Changing an antibody Fv against a plant knottin

The target was a knottin scorpion toxin-like domain-containing protein from a seed plant.

Target sequence: MDLSPKLSAVILLLLLLGSTGMECHSQSHRFKGPCVRDANCATVCLTEGFTGGKCEGFRSRCFCIKSC

Starting Fv, numbered sequentially along each chain: VH: EVQLVQSGPELKKPGASVKVSCKASGYTDSSPYINWVRQAPGQGLEWMGWINVGTGETTYADDFKGRFVFSLDTSVSTAYLQISSLKAEDTAVYYCERGNQFDNWGQGTLVTVSS VL: DIQVTQSPSSLSASVGDRVTITCITSTDVLGVLNWYQQKPGKVPKLLISGASILQPGVPSRFSGSGSGTDFTLTISSLQPEDVATYYCLQSYEDTMTFGQGTKVEIK

A model of the two together, with the target as the first chain:
Amino acid sequence: MDLSPKLSAVILLLLLLGSTGMECHSQSHRFKGPCVRDANCATVCLTEGFTGGKCEGFRSRCFCIKSC
Amino acid sequence: EVQLVQSGPELKKPGASVKVSCKASGYTDSSPYINWVRQAPGQGLEWMGWINVGTGETTYADDFKGRFVFSLDTSVSTAYLQISSLKAEDTAVYYCERGNQFDNWGQGTLVTVSS
Amino acid sequence: DIQVTQSPSSLSASVGDRVTITCITSTDVLGVLNWYQQKPGKVPKLLISGASILQPGVPSRFSGSGSGTDFTLTISSLQPEDVATYYCLQSYEDTMTFGQGTKVEIK
């Protein structure tokens, strides 16, 4: 039984979440075109109930961002 | 920072073809989309379409479906615009643009088509 | 293709005047609209993205607003160096569309 390494991993994850906040990224359902500018993406993502947006992926599409 | 350097001015006769180059240099945090934009003398900007340098996918504005072809040579980090069957009304400056948080425009290539 | 109608086509104003330029899109573009400035003989320069997000290094007298189909670029106090042609660009769909441009002059 190895509680100390598992507890340490959980503590490190919690510290990371506590210090920076965990971000969840999901592809925008509403942004239809190529994502060139993060600001354009973020604008659309606000209409979807997210707090931000970023151009991501090989095809550079809009992904919405929220704390989770 | 990326720089986009375009080929020099072209003087062509109607019916000829032209190939404008747009070479990317410097390190890049840019979008994979290269846009082509036309500006006839004294006129506004017209979006012609884009090419995705990662996938090769292209999209053309309705007015530019036909004689206008975008292509890539990734071995030399260069995008191309080819215009076939040149007409006098193709006389314009042609820009390439590759943006992200900041826009990056090529310096423009003047193509003049005259008899 | 989404159509974009920009107005006015030109305007003349005095230094210090408030200048307003409007773009109307044929369909809702969800705020995916950029504003560009092009000075004579120069390449275009991005001023605003996301309808209202001012680009770094752009003077704070420039602002953008609007939603749905109606968008506005405002210069709160026109300066001599603002003489240029201004363009909006919708980039919401796979195809993009420039407005026709607004030439701004000092009278």

All structures and binding outcomes described here were computed predictions rather than experimental measurements.

1. Light-chain G50→R ranked worse than the starting design, our first baseline. This CDR-L2 glycine had hydrogen-bonded through its backbone to N40 on the target's helix, and with arginine the complex could not be placed reliably. A backbone lying so close to the target may have left little room for a long, charged side chain.

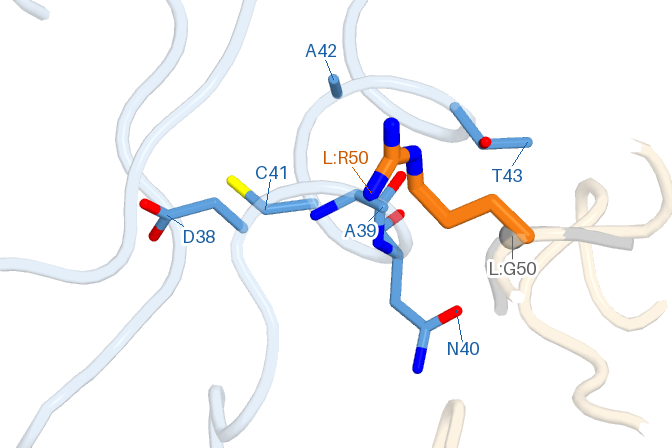
Light-chain G50→R overlaid on the earlier pose near target A39, N40 and T43, with the old residue in gray, the new in orange and the target's in blue. Here and below, any dashes link polar atoms that lie close in one sampled model; the text goes by what most predictions agree on, which may be fewer bonds.

2. Heavy-chain S31→Y / light-chain L30→N was predicted to bind worse. The serine in CDR-H1 had made no consistent contact, whereas the leucine in CDR-L1 had rested against target R30 and V44. The new binding geometry was uncertain. Asparagine is a poor partner for a nonpolar valine, but the bulky tyrosine could also have been responsible.

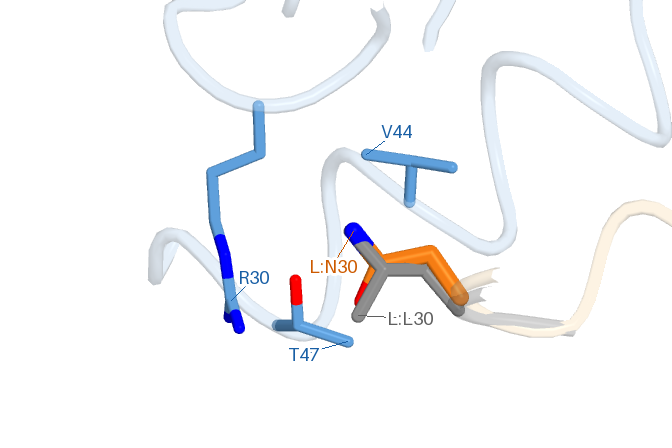
Light-chain L30→N overlaid on the earlier pose, beside target R30, V44 and T47.

3. With heavy-chain N100→E / light-chain I53→F, predicted binding was reduced. The CDR-H3 asparagine had formed a backbone hydrogen bond to target R37, and the CDR-L2 isoleucine had lain against target A39. Glutamate might seem a natural match for arginine, but no dependable model emerged to show such a pairing, and the two changes could not be judged separately.

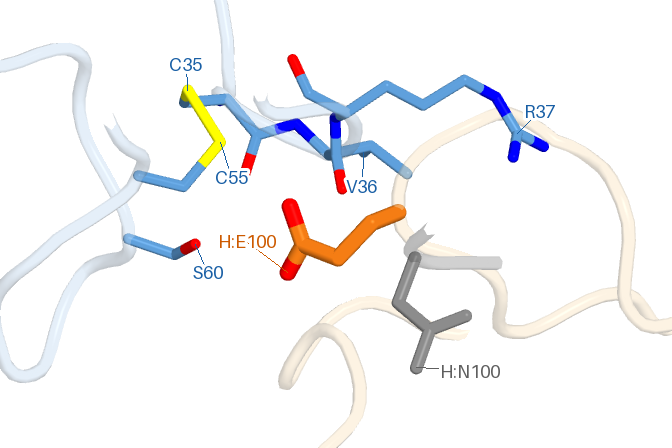
Heavy-chain N100→E overlaid on the earlier pose, near target C35, V36 and R37.

4. Heavy-chain F102→Y came out ahead in the prediction and became the baseline. This CDR-H3 residue only grazed target R37, both before and after. Tyrosine keeps the ring and adds a hydroxyl, which may suit the surroundings of a charged group, but the contacts themselves did not explain the gain.

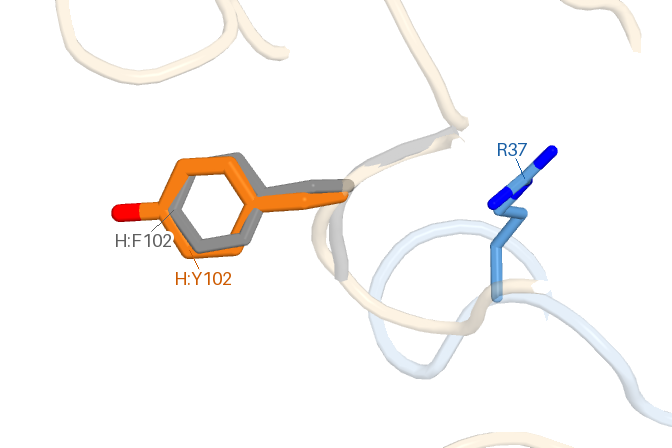
Heavy-chain F102→Y beside target R37.

5. Heavy-chain N100→L was expected to reduce affinity. The asparagine's backbone had bonded to target R37, and the leucine design gave no trustworthy arrangement. Leucine has the same backbone groups, so the side chain presumably mattered too, perhaps because a small, neutral amide helped hold the loop in shape.

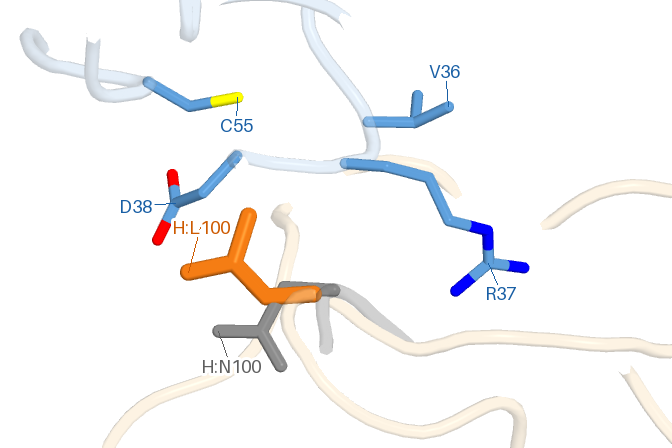
Heavy-chain N100→L near target V36, R37 and D38.

6. Heavy-chain Y33→L left predicted binding essentially unchanged, and tyrosine was retained. In CDR-H1, it had leaned on target P34, V36, R59 and S60 and hydrogen-bonded to the R59 backbone. Leucine kept only P34 and V36. Nearby, heavy-chain E57 lost its salt bridge to target R59, heavy-chain P32 switched from target S60 to F58, and heavy-chain N52 gained a hydrogen bond to the F58 backbone. Covering the nonpolar P34 and V36 may have been the main job here, with the new contacts offsetting the losses.

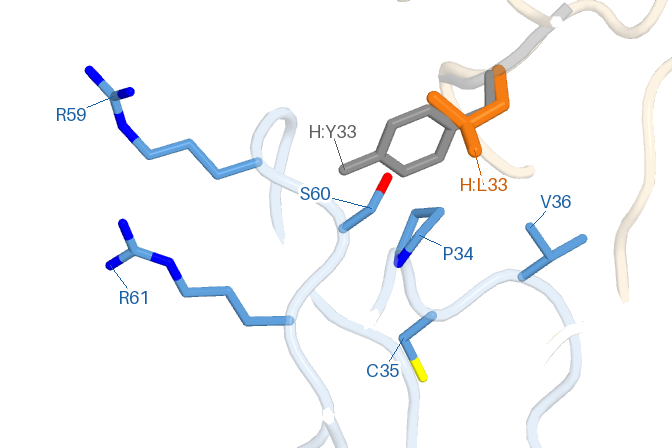
Heavy-chain Y33→L with target P34, V36, R59 and S60.

7. Light-chain L30→D ranked far worse. Leucine had lain against target R30 and V44, while the aspartate design could not be positioned with any certainty. An acid near arginine sounds attractive, but this spot probably needed nonpolar surface against the valine and the arginine's hydrocarbon stem.

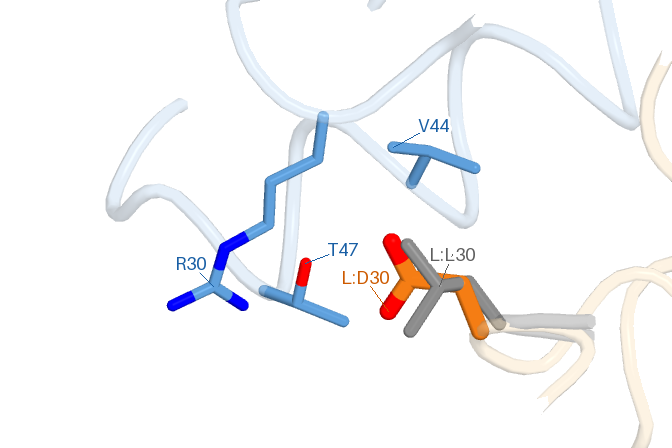
Light-chain L30→D beside target R30, V44 and T47.

8. Heavy-chain S31→M / light-chain L30→I came out behind in the prediction. In this baseline the serine touched target V36, and the leucine still met R30 and V44. Where their replacements sat was unresolved. Isoleucine is as nonpolar as leucine but branches closer to the backbone, so shape may have mattered, or methionine may simply have been too long.

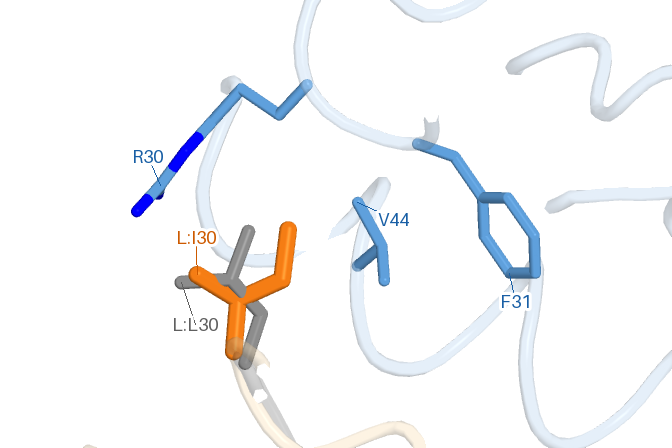
Light-chain L30→I beside target R30, F31 and V44.

9. Heavy-chain Y102→M / light-chain S91→F was predicted to bind far worse. The tyrosine had only brushed target R37, but the serine in CDR-L3 had hydrogen-bonded to target N40. No reliable complex was obtained. Phenylalanine cannot make that side-chain bond and needs much more room, a plausible cause, although the loss of the tyrosine may have contributed.

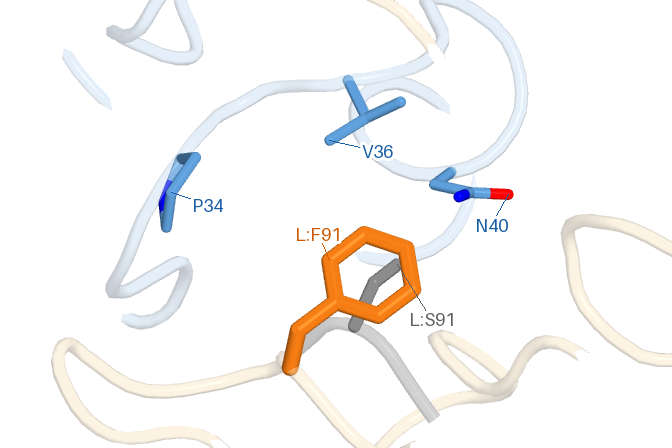
Light-chain S91→F near target P34, V36 and N40.

10. Predicted binding was reduced by heavy-chain P32→S. The proline in CDR-H1 had sat against target S60, and with serine the binding mode was unclear. Proline restricts the backbone, so its removal may have loosened the loop that also carries heavy-chain Y33.

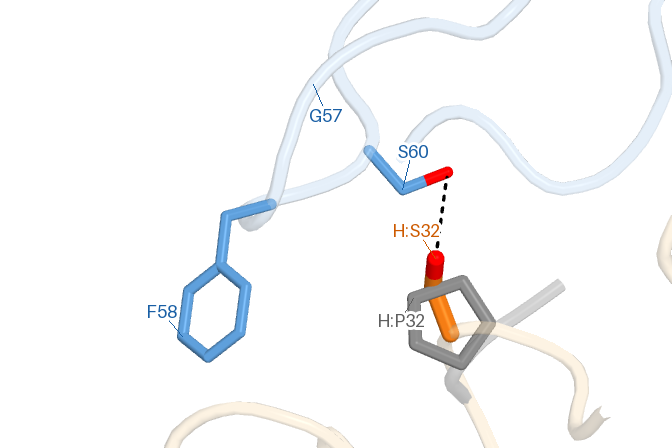
Heavy-chain P32→S near target G57, F58 and S60.

11. Light-chain N34→R ranked worse. This CDR-L1 asparagine had hydrogen-bonded to target N40, and the model gave no firm placement with arginine. Two amides can pair neatly at short range, whereas arginine probably overfilled the space and brought positive charge toward target R37.

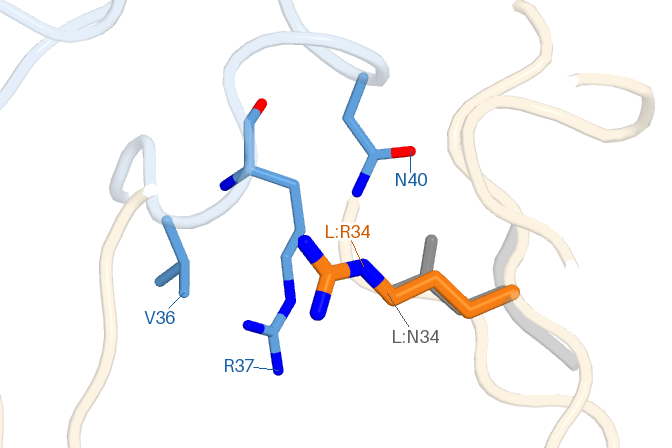
Light-chain N34→R overlaid on the earlier pose, near target V36, R37 and N40.

12. Heavy-chain N52→G was expected to lower affinity. The CDR-H2 asparagine had made only glancing contact with target F58 and R59, and the glycine design's orientation was in doubt. So light a contact hardly explained the loss, though glycine may have made the loop too flexible.

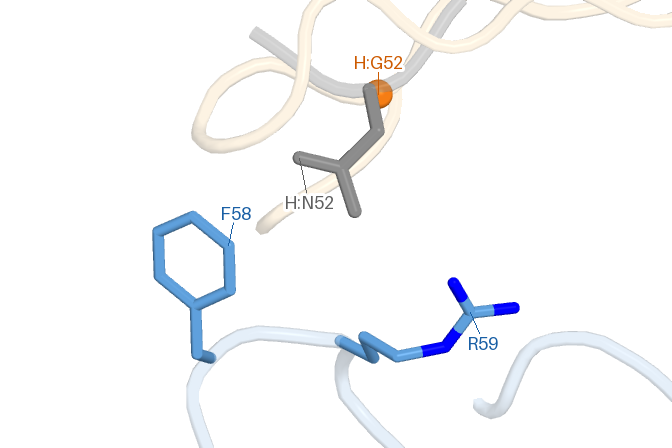
Heavy-chain N52→G beside target F58 and R59.

13. Heavy-chain P32→I fell far behind in the prediction. Again the proline that met target S60 was removed, and again no dependable structure resulted. Since a small polar replacement and a larger nonpolar one both lost ground, proline's compact ring and backbone constraint were probably what counted.

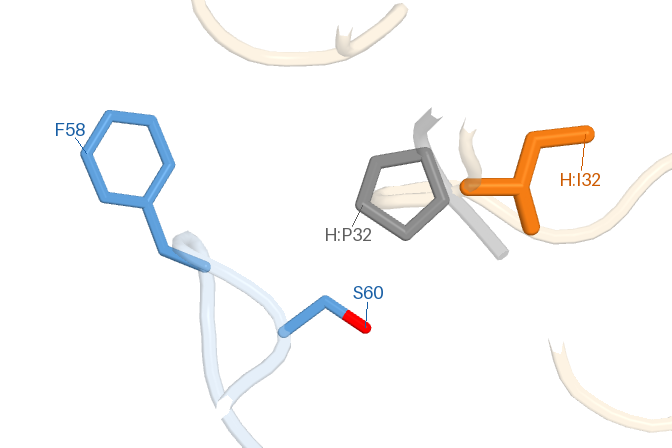
Heavy-chain P32→I beside target F58 and S60.

14. Light-chain V29→I / M96→F was predicted to bind far better, and both changes entered the baseline. Position 29 in CDR-L1 had no lasting target contact with either residue. In CDR-L3, methionine had scarcely reached target P34 and V36, whereas phenylalanine packed against both. A flat, rigid ring suits such a nonpolar patch and offered the more visible explanation, but neither change was tested alone, and isoleucine may have helped from within the antibody.

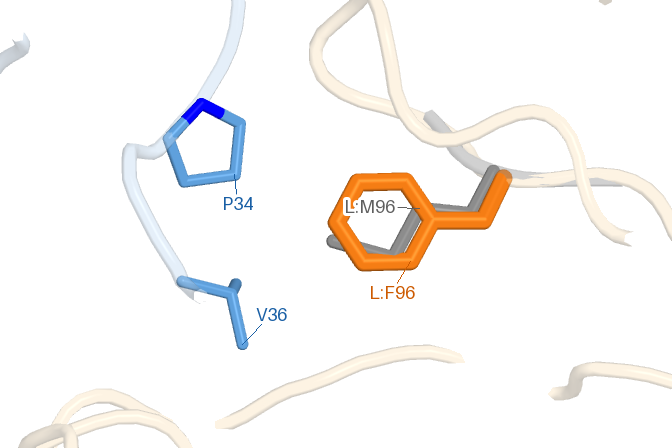
Light-chain M96→F beside target P34 and V36.

15. Light-chain D94→W improved predicted binding and was carried forward. This CDR-L3 aspartate had formed a salt bridge with target R61 in the starting design, but in the current baseline it merely skimmed target K32, G33 and P34. Tryptophan lay against G33 and P34 and hydrogen-bonded to the K32 backbone, while light-chain E93 gained contact with K32. Glycine leaves the target's backbone exposed, which probably suited a broad ring carrying its own hydrogen-bond donor.

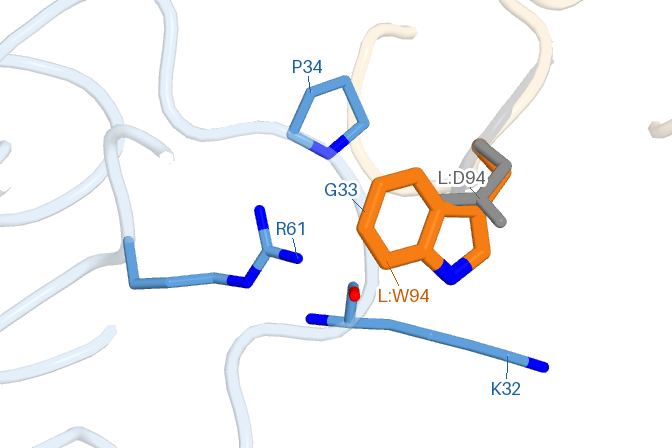
Light-chain D94→W with target K32, G33, P34 and R61.

16. Heavy-chain G99→I ranked far worse. The CDR-H3 glycine had lightly touched target V36 and R37. Isoleucine packed against V36, and heavy-chain Q101 gained contact with target D38 and a hydrogen bond to its backbone. However, heavy-chain N100 lost its packing and backbone hydrogen bond with target R37, along with its bond to the D38 backbone. The added bulk apparently rearranged the loop, costing more than the new contacts returned.

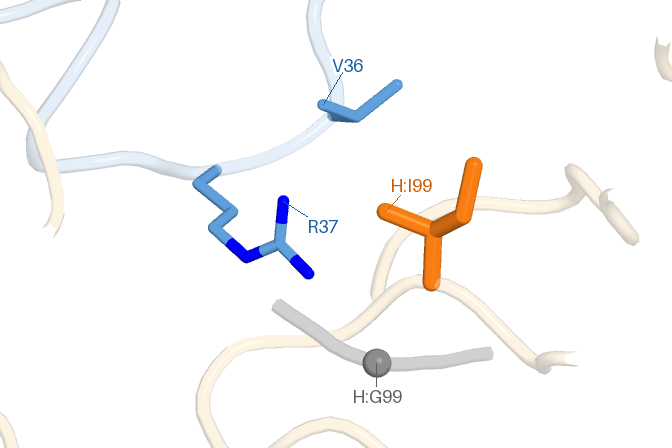
Heavy-chain G99→I beside target V36 and R37.

The best overall was design 15, which combined heavy-chain F102→Y with light-chain V29→I / D94→W / M96→F. It was predicted to bind far better than the start, with moderate confidence in the modelled interface.

Final sequence: VH: EVQLVQSGPELKKPGASVKVSCKASGYTDSSPYINWVRQAPGQGLEWMGWINVGTGETTYADDFKGRFVFSLDTSVSTAYLQISSLKAEDTAVYYCERGNQYDNWGQGTLVTVSS VL: DIQVTQSPSSLSASVGDRVTITCITSTDILGVLNWYQQKPGKVPKLLISGASILQPGVPSRFSGSGSGTDFTLTISSLQPEDVATYYCLQSYEWTFTFGQGTKVEIK

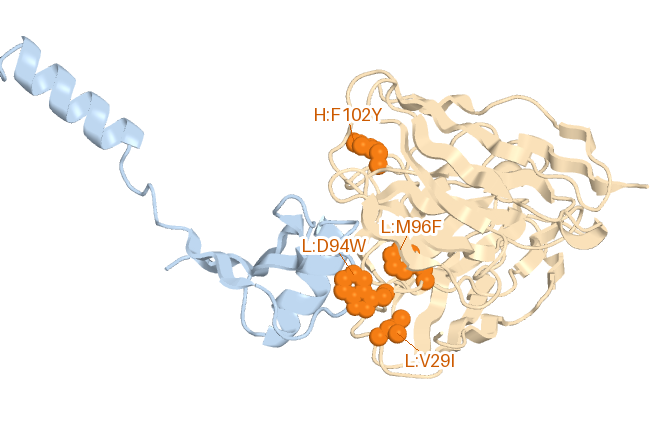
The whole final complex, with the target in pale blue, the antibody in pale orange and the side chains that differ from the start as orange spheres.

So what did this target want? The predictions favored nonpolar cover over its loop from G33 to V36, supplied by light-chain W94 and F96 and heavy-chain W50 and Y33, with leucine an acceptable substitute for that tyrosine. Light-chain Y92 bonded to the backbone of target R30 and G33, and light-chain L30 provided a nonpolar partner for R30 and V44.

Around target N40, the models favored small hydrogen-bonding partners: light-chain N34, S91 and the backbone of G50. Target R37 was held by the acid of heavy-chain E97, by heavy-chain N100 and by light-chain framework residues Y36 and L46, with tyrosine preferred to phenylalanine nearby at heavy-chain 102. Heavy-chain P32, N52 and G99 were best kept, probably for loop shape.

The predictions argued against crowding target N40, adding bulk at heavy-chain 99, and choosing an acid simply because an arginine lay nearby. Large rings fared best where the old side chain had only just reached an exposed nonpolar surface.